# Swapping residues in a minibinder against RadC

The target was the DNA repair protein RadC from Betaproteobacteria.

Target sequence: MDTATIGAPLASAPHICAPAIASAIAPHEDAVIQAAMAILKARMTVPGCALSSPHVVRDFLLLQMAGLDREVFGVVFLNAQHQVIAFEVMFQGTLTQTSVYPREVLRAALKHNAAAVILAHNHPSGVITPSRADELLTQTLKSALAMVDVRVLDHMVCGHGSAYSFAEHGLLK

Starting binder: SEKIRKKFLKELEEIKKKLKEKMKKSGGKSEILEFLDEVVDSEKKKIKNGNYNPKPTPKIIVALKIVVRAL

The predicted pose of the binder on its target:
């Protein structure tokens, strides 16, 4: 009657092993994801990384936002040397002018003593082409942040493994 | 759907190819390559058998590219 898993009376199983929680791809996937995040975080703390290796920030945002089933809006905060000092997911759900609050973005930028930001959000569909609403939101935030001397360096629209950069496509100015 | 799973497999195979090139230069073994071999074989079996569940996880592709690039 003593199998490690089966046939033991319930009353005599104080150390219930969960052999039905057999190792699945998920435990190995989590290890790979954590390794990727550790690599990116280490690189983002190196002085000058955001200027010399812009792909690090893009990869970080992609890893944060890939596969999400809801829209999220996040902000990367940078100092005057364009070093990354923080990242915050600030809003979730359908992202519009009325669901993304400039005063909260300004508050966070001032809290971090940021000189610049990179805006980011995802499209759960995986399509990275920005909408007109995305363009209007970006322009609103750029104007608001400029009043407190904070520059918007880019806005990244993230899909499942690719990103659209407003700066690369001339949409910031 | 079959189209999404085939695209996922294609990306995994490209990552695996790049990892093999890096391991060839370093001469080392990699637990990541063993993981990739298992995932690729599993995805091929799912396509062959018409089983499209569970859906592929896009985040793992992003993570694998980051780790392999760092090697």
């Amino acid at each position: 009657m003593d199998t490690a898993t089966i046939g033991a009376p319930l009353a005599s199983a104080p150390h219930i092993c969960a052999p039905a929680i057999a190792s699945a791809i998920a435990p190995h996937e989590d290890a790979v994801i954590q390794a990727a995040m550790a690599i990116l975080k280490a690189r983002m703390t190196v002085p000058g990384c955001a200027l010399s290796s812009p792909h690090v920030v893009r990869d970080f945002l992609l890893l944060q936002m890939a596969g999400l089933d809801r829209e999220v809006f996040g902000v990367v905060f940078l100092n005057a040397q364009h070093q990354v000092i923080a990242f915050e997911v600030m809003f979730q759900g359908t992202l519009t002018q009325t669901s993304v609050y400039p005063r909260e973005v300004l508050r966070a930028a001032l809290k971090h003593n940021a000189a610049a930001v990179i805006l980011a959000h995802n499209h759960p569909s995986g399509v990275i082409t920005p909408s007109r609403a995305d363009e209007l939101l970006t322009q609103t935030l750029k104007s608001a942040l400029a009043m407190v001397d904070v520059r918007v360096l880019d806005h990244m629209v993230c899909g499942h493994g690719s990103a659209y950069s407003f700066a690369e496509h001339g949409l910031l100015k | 759907s079959e189209k999404i799973r085939k695209k996922f497999l294609k990306e995994l195979e490209e990552i695996k190819k790049k990892l093999k090139e890096k391991m060839k230069k370093s001469g080392g073994k990699s637990e990541i390559l063993e993981f990739l071999d298992e995932v690729v074989d599993s995805e091929k079996k799912k396509i062959k058998n018409g089983n499209y569940n569970p859906k592929p996880t896009p985040k793992i592709i992003v993570a694998l590219k980051i780790v392999v690039r760092a090697l």

Nothing here was measured experimentally; all structures and binding effects are computational predictions.

## The middle of binder helix 3

The first variant combined A63Y and I66F. Binder A63 sat against target V32 and I33, and I66 against target A36, L40, D59 and L63. Applied to the starting binder, the pair yielded a far looser predicted binder. The complex could not be modelled reliably, possibly because one or both rings were too bulky.

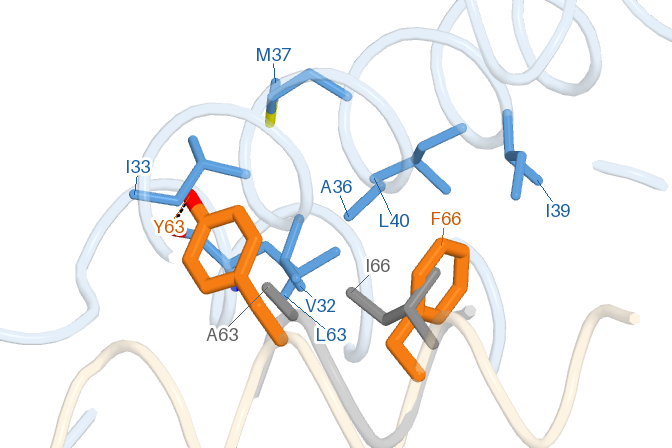
I66F and A63Y near target V32, I33, A36 and L63, with old side chains gray, new ones orange and target residues blue. In every panel, a dashed line is a polar contact in that particular model; only those that persist from model to model count as bonds in the text.

Next came P58V with I66L. Binder P58 touched target G67 and H160, while I66 lay against target A36, L40, D59 and L63. The pair was predicted to be affinity-neutral and was not kept. In a shifted pose, V58 retained H160 and L66 retained all but L63. Leucine, as large and greasy as isoleucine, seemed an adequate substitute.

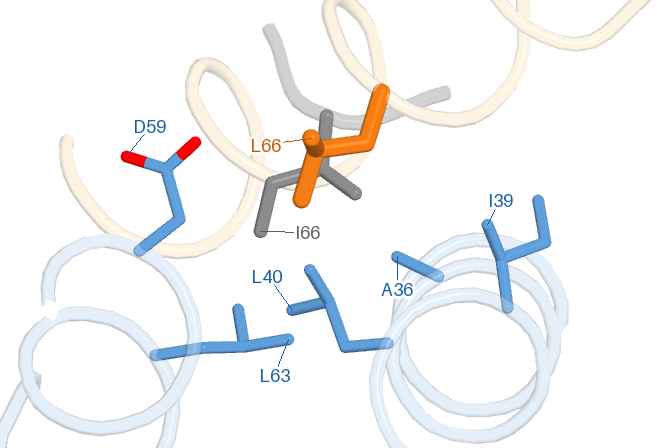
I66L among target A36, I39, L40, D59 and L63.

A63P, I66A and R69S changed the same two hydrophobic contacts as the first variant, plus binder R69, which formed a salt bridge with target D59. With these in place, predicted binding was far weaker than for the starting design. No dependable pose emerged. Proline disrupts helices, alanine fills little space and serine has no charge, so any of them could have contributed.

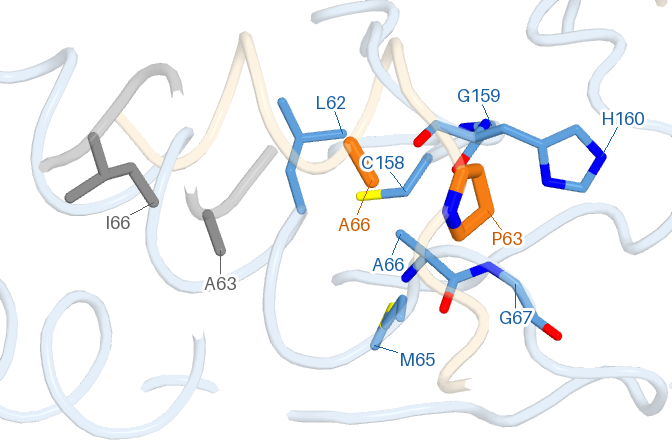
I66A and A63P, laid onto the earlier design's pose, with target L62, A66, G67 and H160.

V62T, V67T and R69H followed. Binder V62 touched target L62 and L63, V67 touched target A35 and A36, and R69 paired with target D59. This yielded a far looser binder in the prediction. The pose moved, T62 kept only L63, T67 grazed target I21, A36 and I39, and H69 merely brushed target R43. Poorer hydrophobic packing and the lost salt bridge were both plausible causes.

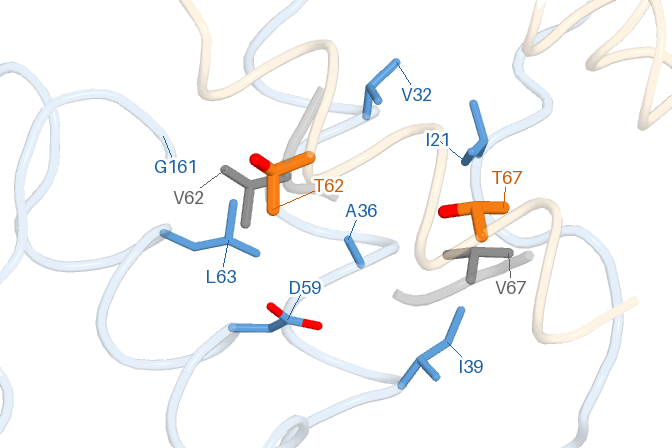
V62T and V67T with target I21, A36, I39 and L63.

A63T and L64F altered neighboring binder residues that both rested on target V32, with A63 also reaching I33. The variant was computed to be strongly affinity-reducing. It had no trustworthy pose, and since both swaps added bulk, crowding around V32 was a reasonable guess.

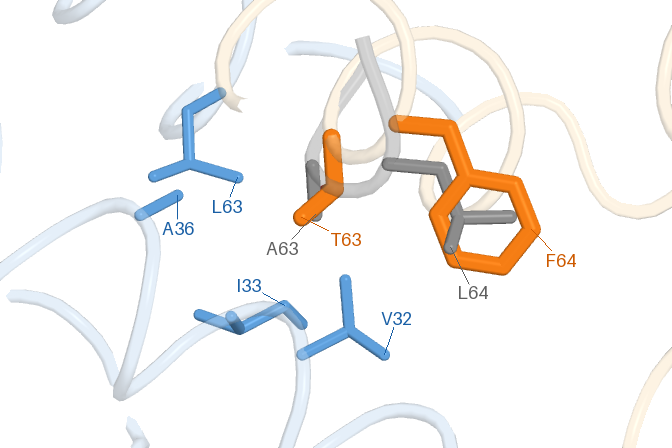
A63T and L64F beside target V32 and I33.

V62T was then tried alone, replacing the valine against target L62 and L63. Predicted binding was stronger than for the starting design, making this the current lead. Threonine, shaped much like valine, kept both leucines. The pose shifted, bringing binder V39 onto target H28 and V32 and letting binder K7 hydrogen-bond to the backbone of target H160, which may explain the gain. The earlier triple's loss therefore probably involved V67T or R69H.

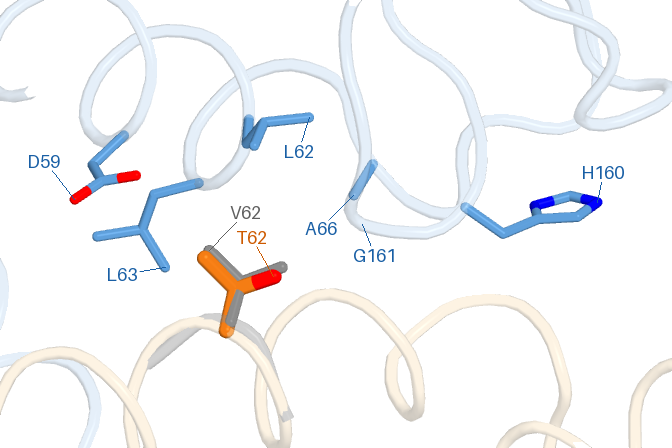
V62T beside target L62 and L63.

## The target loops and the flanks of the interface

K55Y and P58A came with T62V, which restored the valine. Binder K55 had a salt bridge with target D69, P58 touched target A66 and G67, and T62 touched target L62 and L63. The trio yielded a tighter predicted binder and became the current lead.

Y55 spread across target G67, L68, D69 and H160 and formed a backbone-to-backbone hydrogen bond with G67. A58 touched H160, and V62 held the same leucines. The ring's broad contact may have outweighed the lost salt bridge, though no swap was isolated.

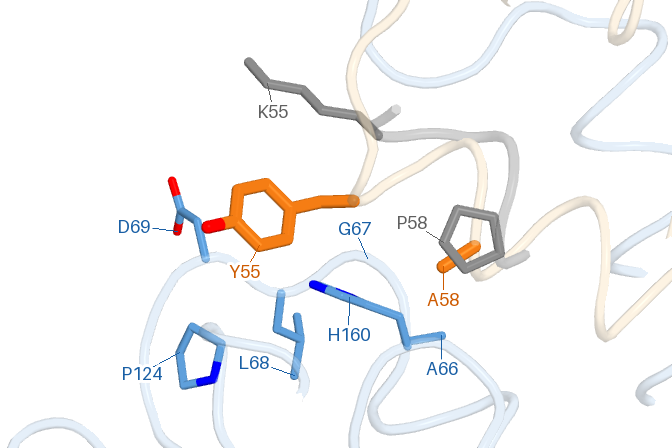
K55Y and P58A with target G67, L68, D69 and H160.

F8Y and K46M changed binder F8, which leaned on target H160, and K46, which formed a salt bridge with target E29. The pair was predicted to be strongly affinity-reducing. The pose shifted, Y8 hardly reached H160, binder I4 and K7 let go of it, and M46 found no lasting partner. Losing the charge pair may have compounded the retreat of helix 1.

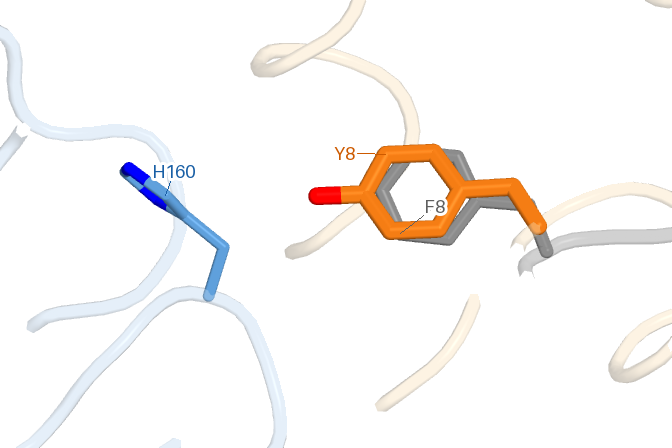
F8Y next to target H160.

## Helix 3 along target V32 to R43

A63L and L64F returned to the binder residues over target V32 and, for A63, I33. With them in place, modelled binding was far weaker than for the current lead. No reliable pose was found. Every replacement of A63 had ended this way, suggesting room for little more than a methyl group, although each came with other swaps.

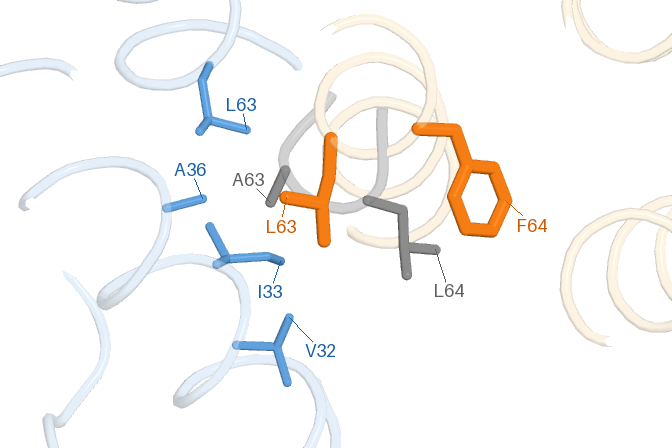
A63L and L64F near target V32, I33 and A36.

A70L enlarged a binder residue that touched target I39. It yielded a binder predicted to be equivalent to the current lead and was not kept. L70 added target R43, but binder I4, K7 and F8 lost target H160. The helix end apparently had room, with gains and losses perhaps cancelling.

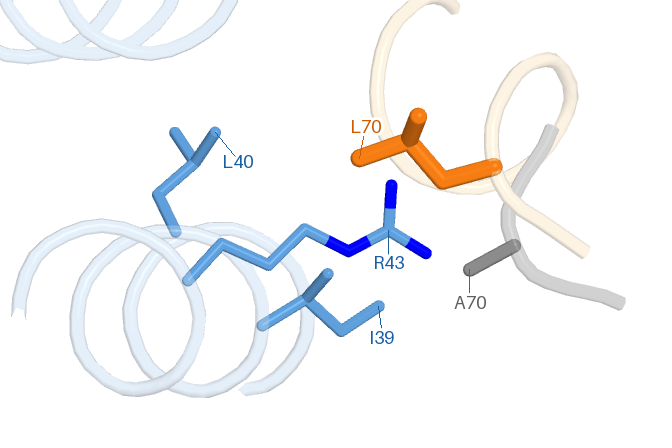
A70L with target I39, L40 and R43.

## Binder helix 2 and the neighboring parts of helix 3

I4V, K46R and P56E came together. Binder I4 touched target H160, K46 paired with target E29, and P56 skimmed target A24, I25 and G67. The variant was affinity-reducing in the prediction. R46 kept the salt bridge and E56 rested on I25, but V4 only brushed H160, and binder K59 lost its hydrogen bond to the backbone of target L63. That loss, or giving up proline's rigidity, may have mattered.

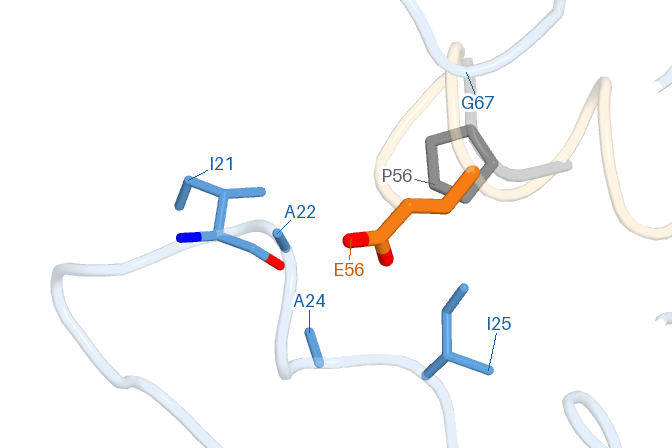
P56E near target A24, I25 and G67.

E38M was paired with K59Q. Binder E38 had no stable target contact, while K59 touched target I33 and A66 and hydrogen-bonded to the backbone of target L63. Predicted binding was stronger than for the current lead, so both swaps were carried forward. Q59 kept I33 and the hydrogen bond, binder A58 gained target A66, and M38 stayed clear of the target. Neutral glutamine may suit this nonpolar spot better than lysine, but an indirect effect of M38 could not be excluded.

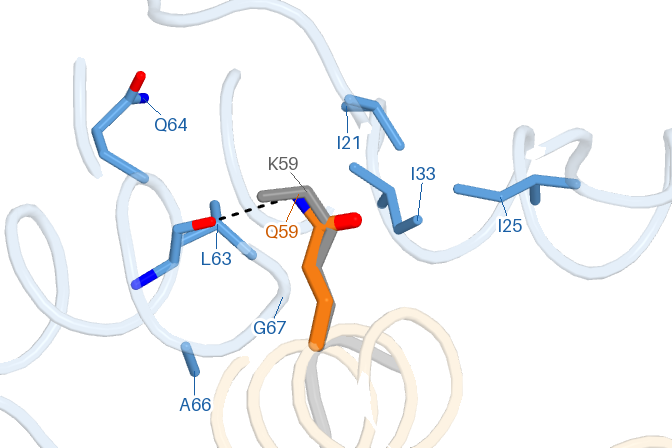
K59Q with target I33, L63 and A66.

F35W, V62L and L64F each added bulk. Binder F35 lay on target H28 and V32, V62 on target L62 and L63, and L64 on V32. The result was a far looser predicted binder. Each new residue kept its partners, but binder I4 and F8 lost target H160 and binder V39 lost V32, as if the larger side chains had propped the interface open. L64F still allowed a pose here, hinting that position 63 was behind the earlier unresolved complexes.

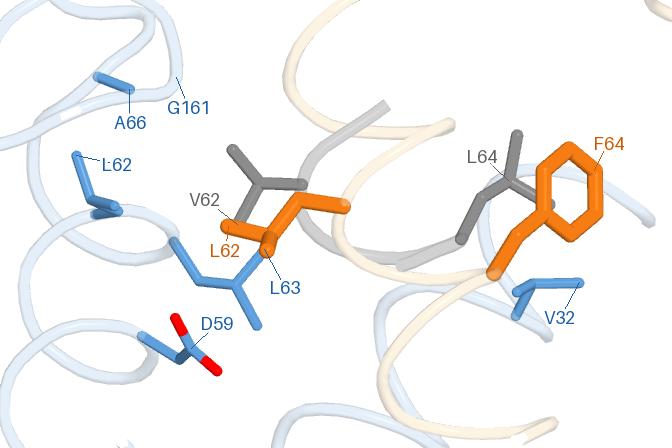
V62L and L64F with target V32, L62 and L63.

K48E, Y55F and P56R followed. Binder K48 had no persistent target partner, Y55 covered target G67, L68, D69, P124 and H160, and P56 grazed target S23, I25 and G67. The combination was predicted to be affinity-reducing. E48 stayed unengaged, F55 lost H160, and binder A58 lost target A66. R56 formed salt bridges with target E29 and D30, which apparently did not make up for losing the tyrosine hydroxyl or the proline.

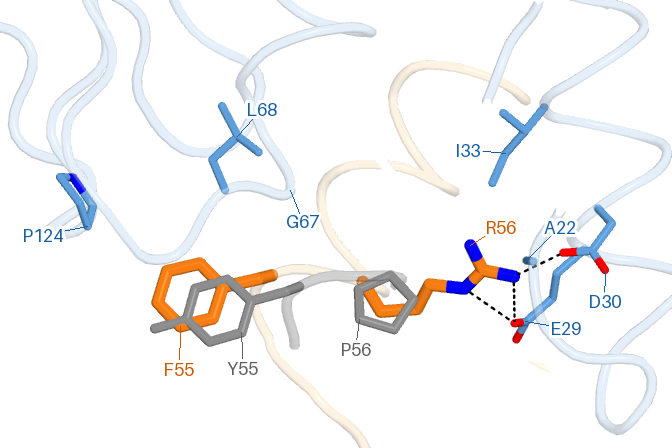
Y55F and P56R with target E29, D30, G67, L68 and P124.

A58Q, L64T and I66S introduced polar side chains. Binder A58 touched target A66 and H160, L64 touched target V32, and I66 sat among target A36, I39, L40, D59 and L63. With these swaps, computed binding was far weaker than for the current lead. Q58 reached target H160 and G161, but T64 and S66 made only glancing contacts. Small polar residues probably left the hydrophobic surface poorly covered.

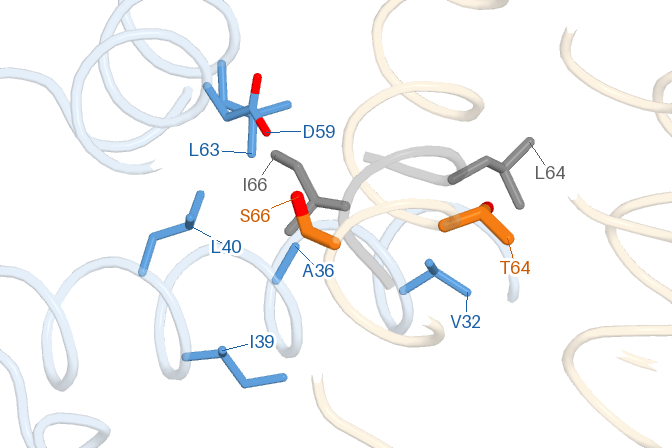
I66S and L64T with target V32, A36, L40 and D59.

E43F replaced a binder glutamate that lay against target E29, a like charge. It yielded a looser predicted binder. F43 still touched E29, while binder I4 and Y55 lost target H160. Removing the apparent repulsion did not help, and the local contacts do not explain why.

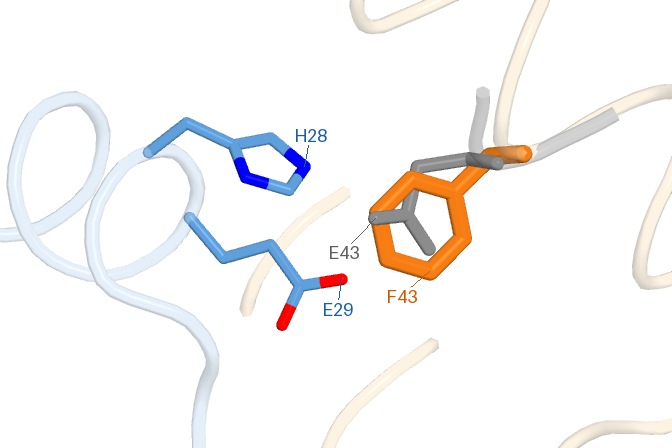
E43F beside target H28 and E29.

## What the predictions favor against RadC

The best design carried E38M, K55Y, P58A and K59Q. It had a confidently modelled interface and was predicted to bind far better than the starting design.

Final binder: SEKIRKKFLKELEEIKKKLKEKMKKSGGKSEILEFLDMVVDSEKKKIKNGNYNPYPTAQIIVALKIVVRAL

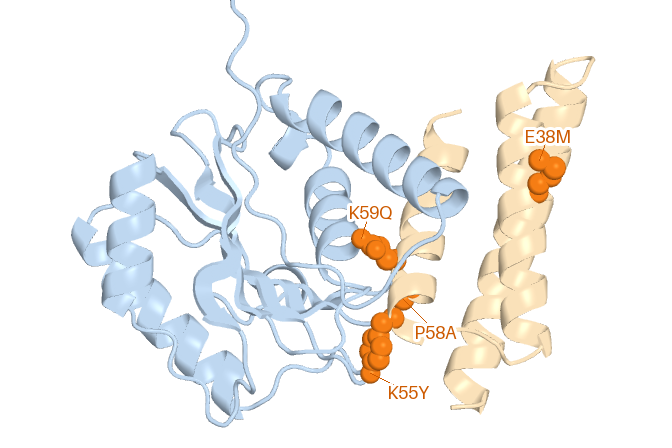
The whole final complex, with the target pale blue, the binder pale orange and side chains that differ from the start as orange spheres.

The predictions favor a closely fitted helix 3 over the target's hydrophobic surface, from V32 to L40 and at L62 and L63. On the binder, that means alanine at 63, a valine-sized residue at 62, leucine at 64, isoleucine or leucine at 66 and valine at 67. F35 and V39 help cover target H28 and V32, and position 70 accepts alanine or leucine.

Around this core, they favor binder Y55 and A58 against the target's A66 to D69 loop and H160, with proline at 56 and glutamine at 59. Binder R69 and K46 supply salt bridges to target D59 and E29.

The models argue against extra bulk at binder positions 62 to 64, small or polar residues at 64, 66 and 67, and phenylalanine at 43. Most swaps were tested in groups, so these preferences are firmer as a pattern than for any single position.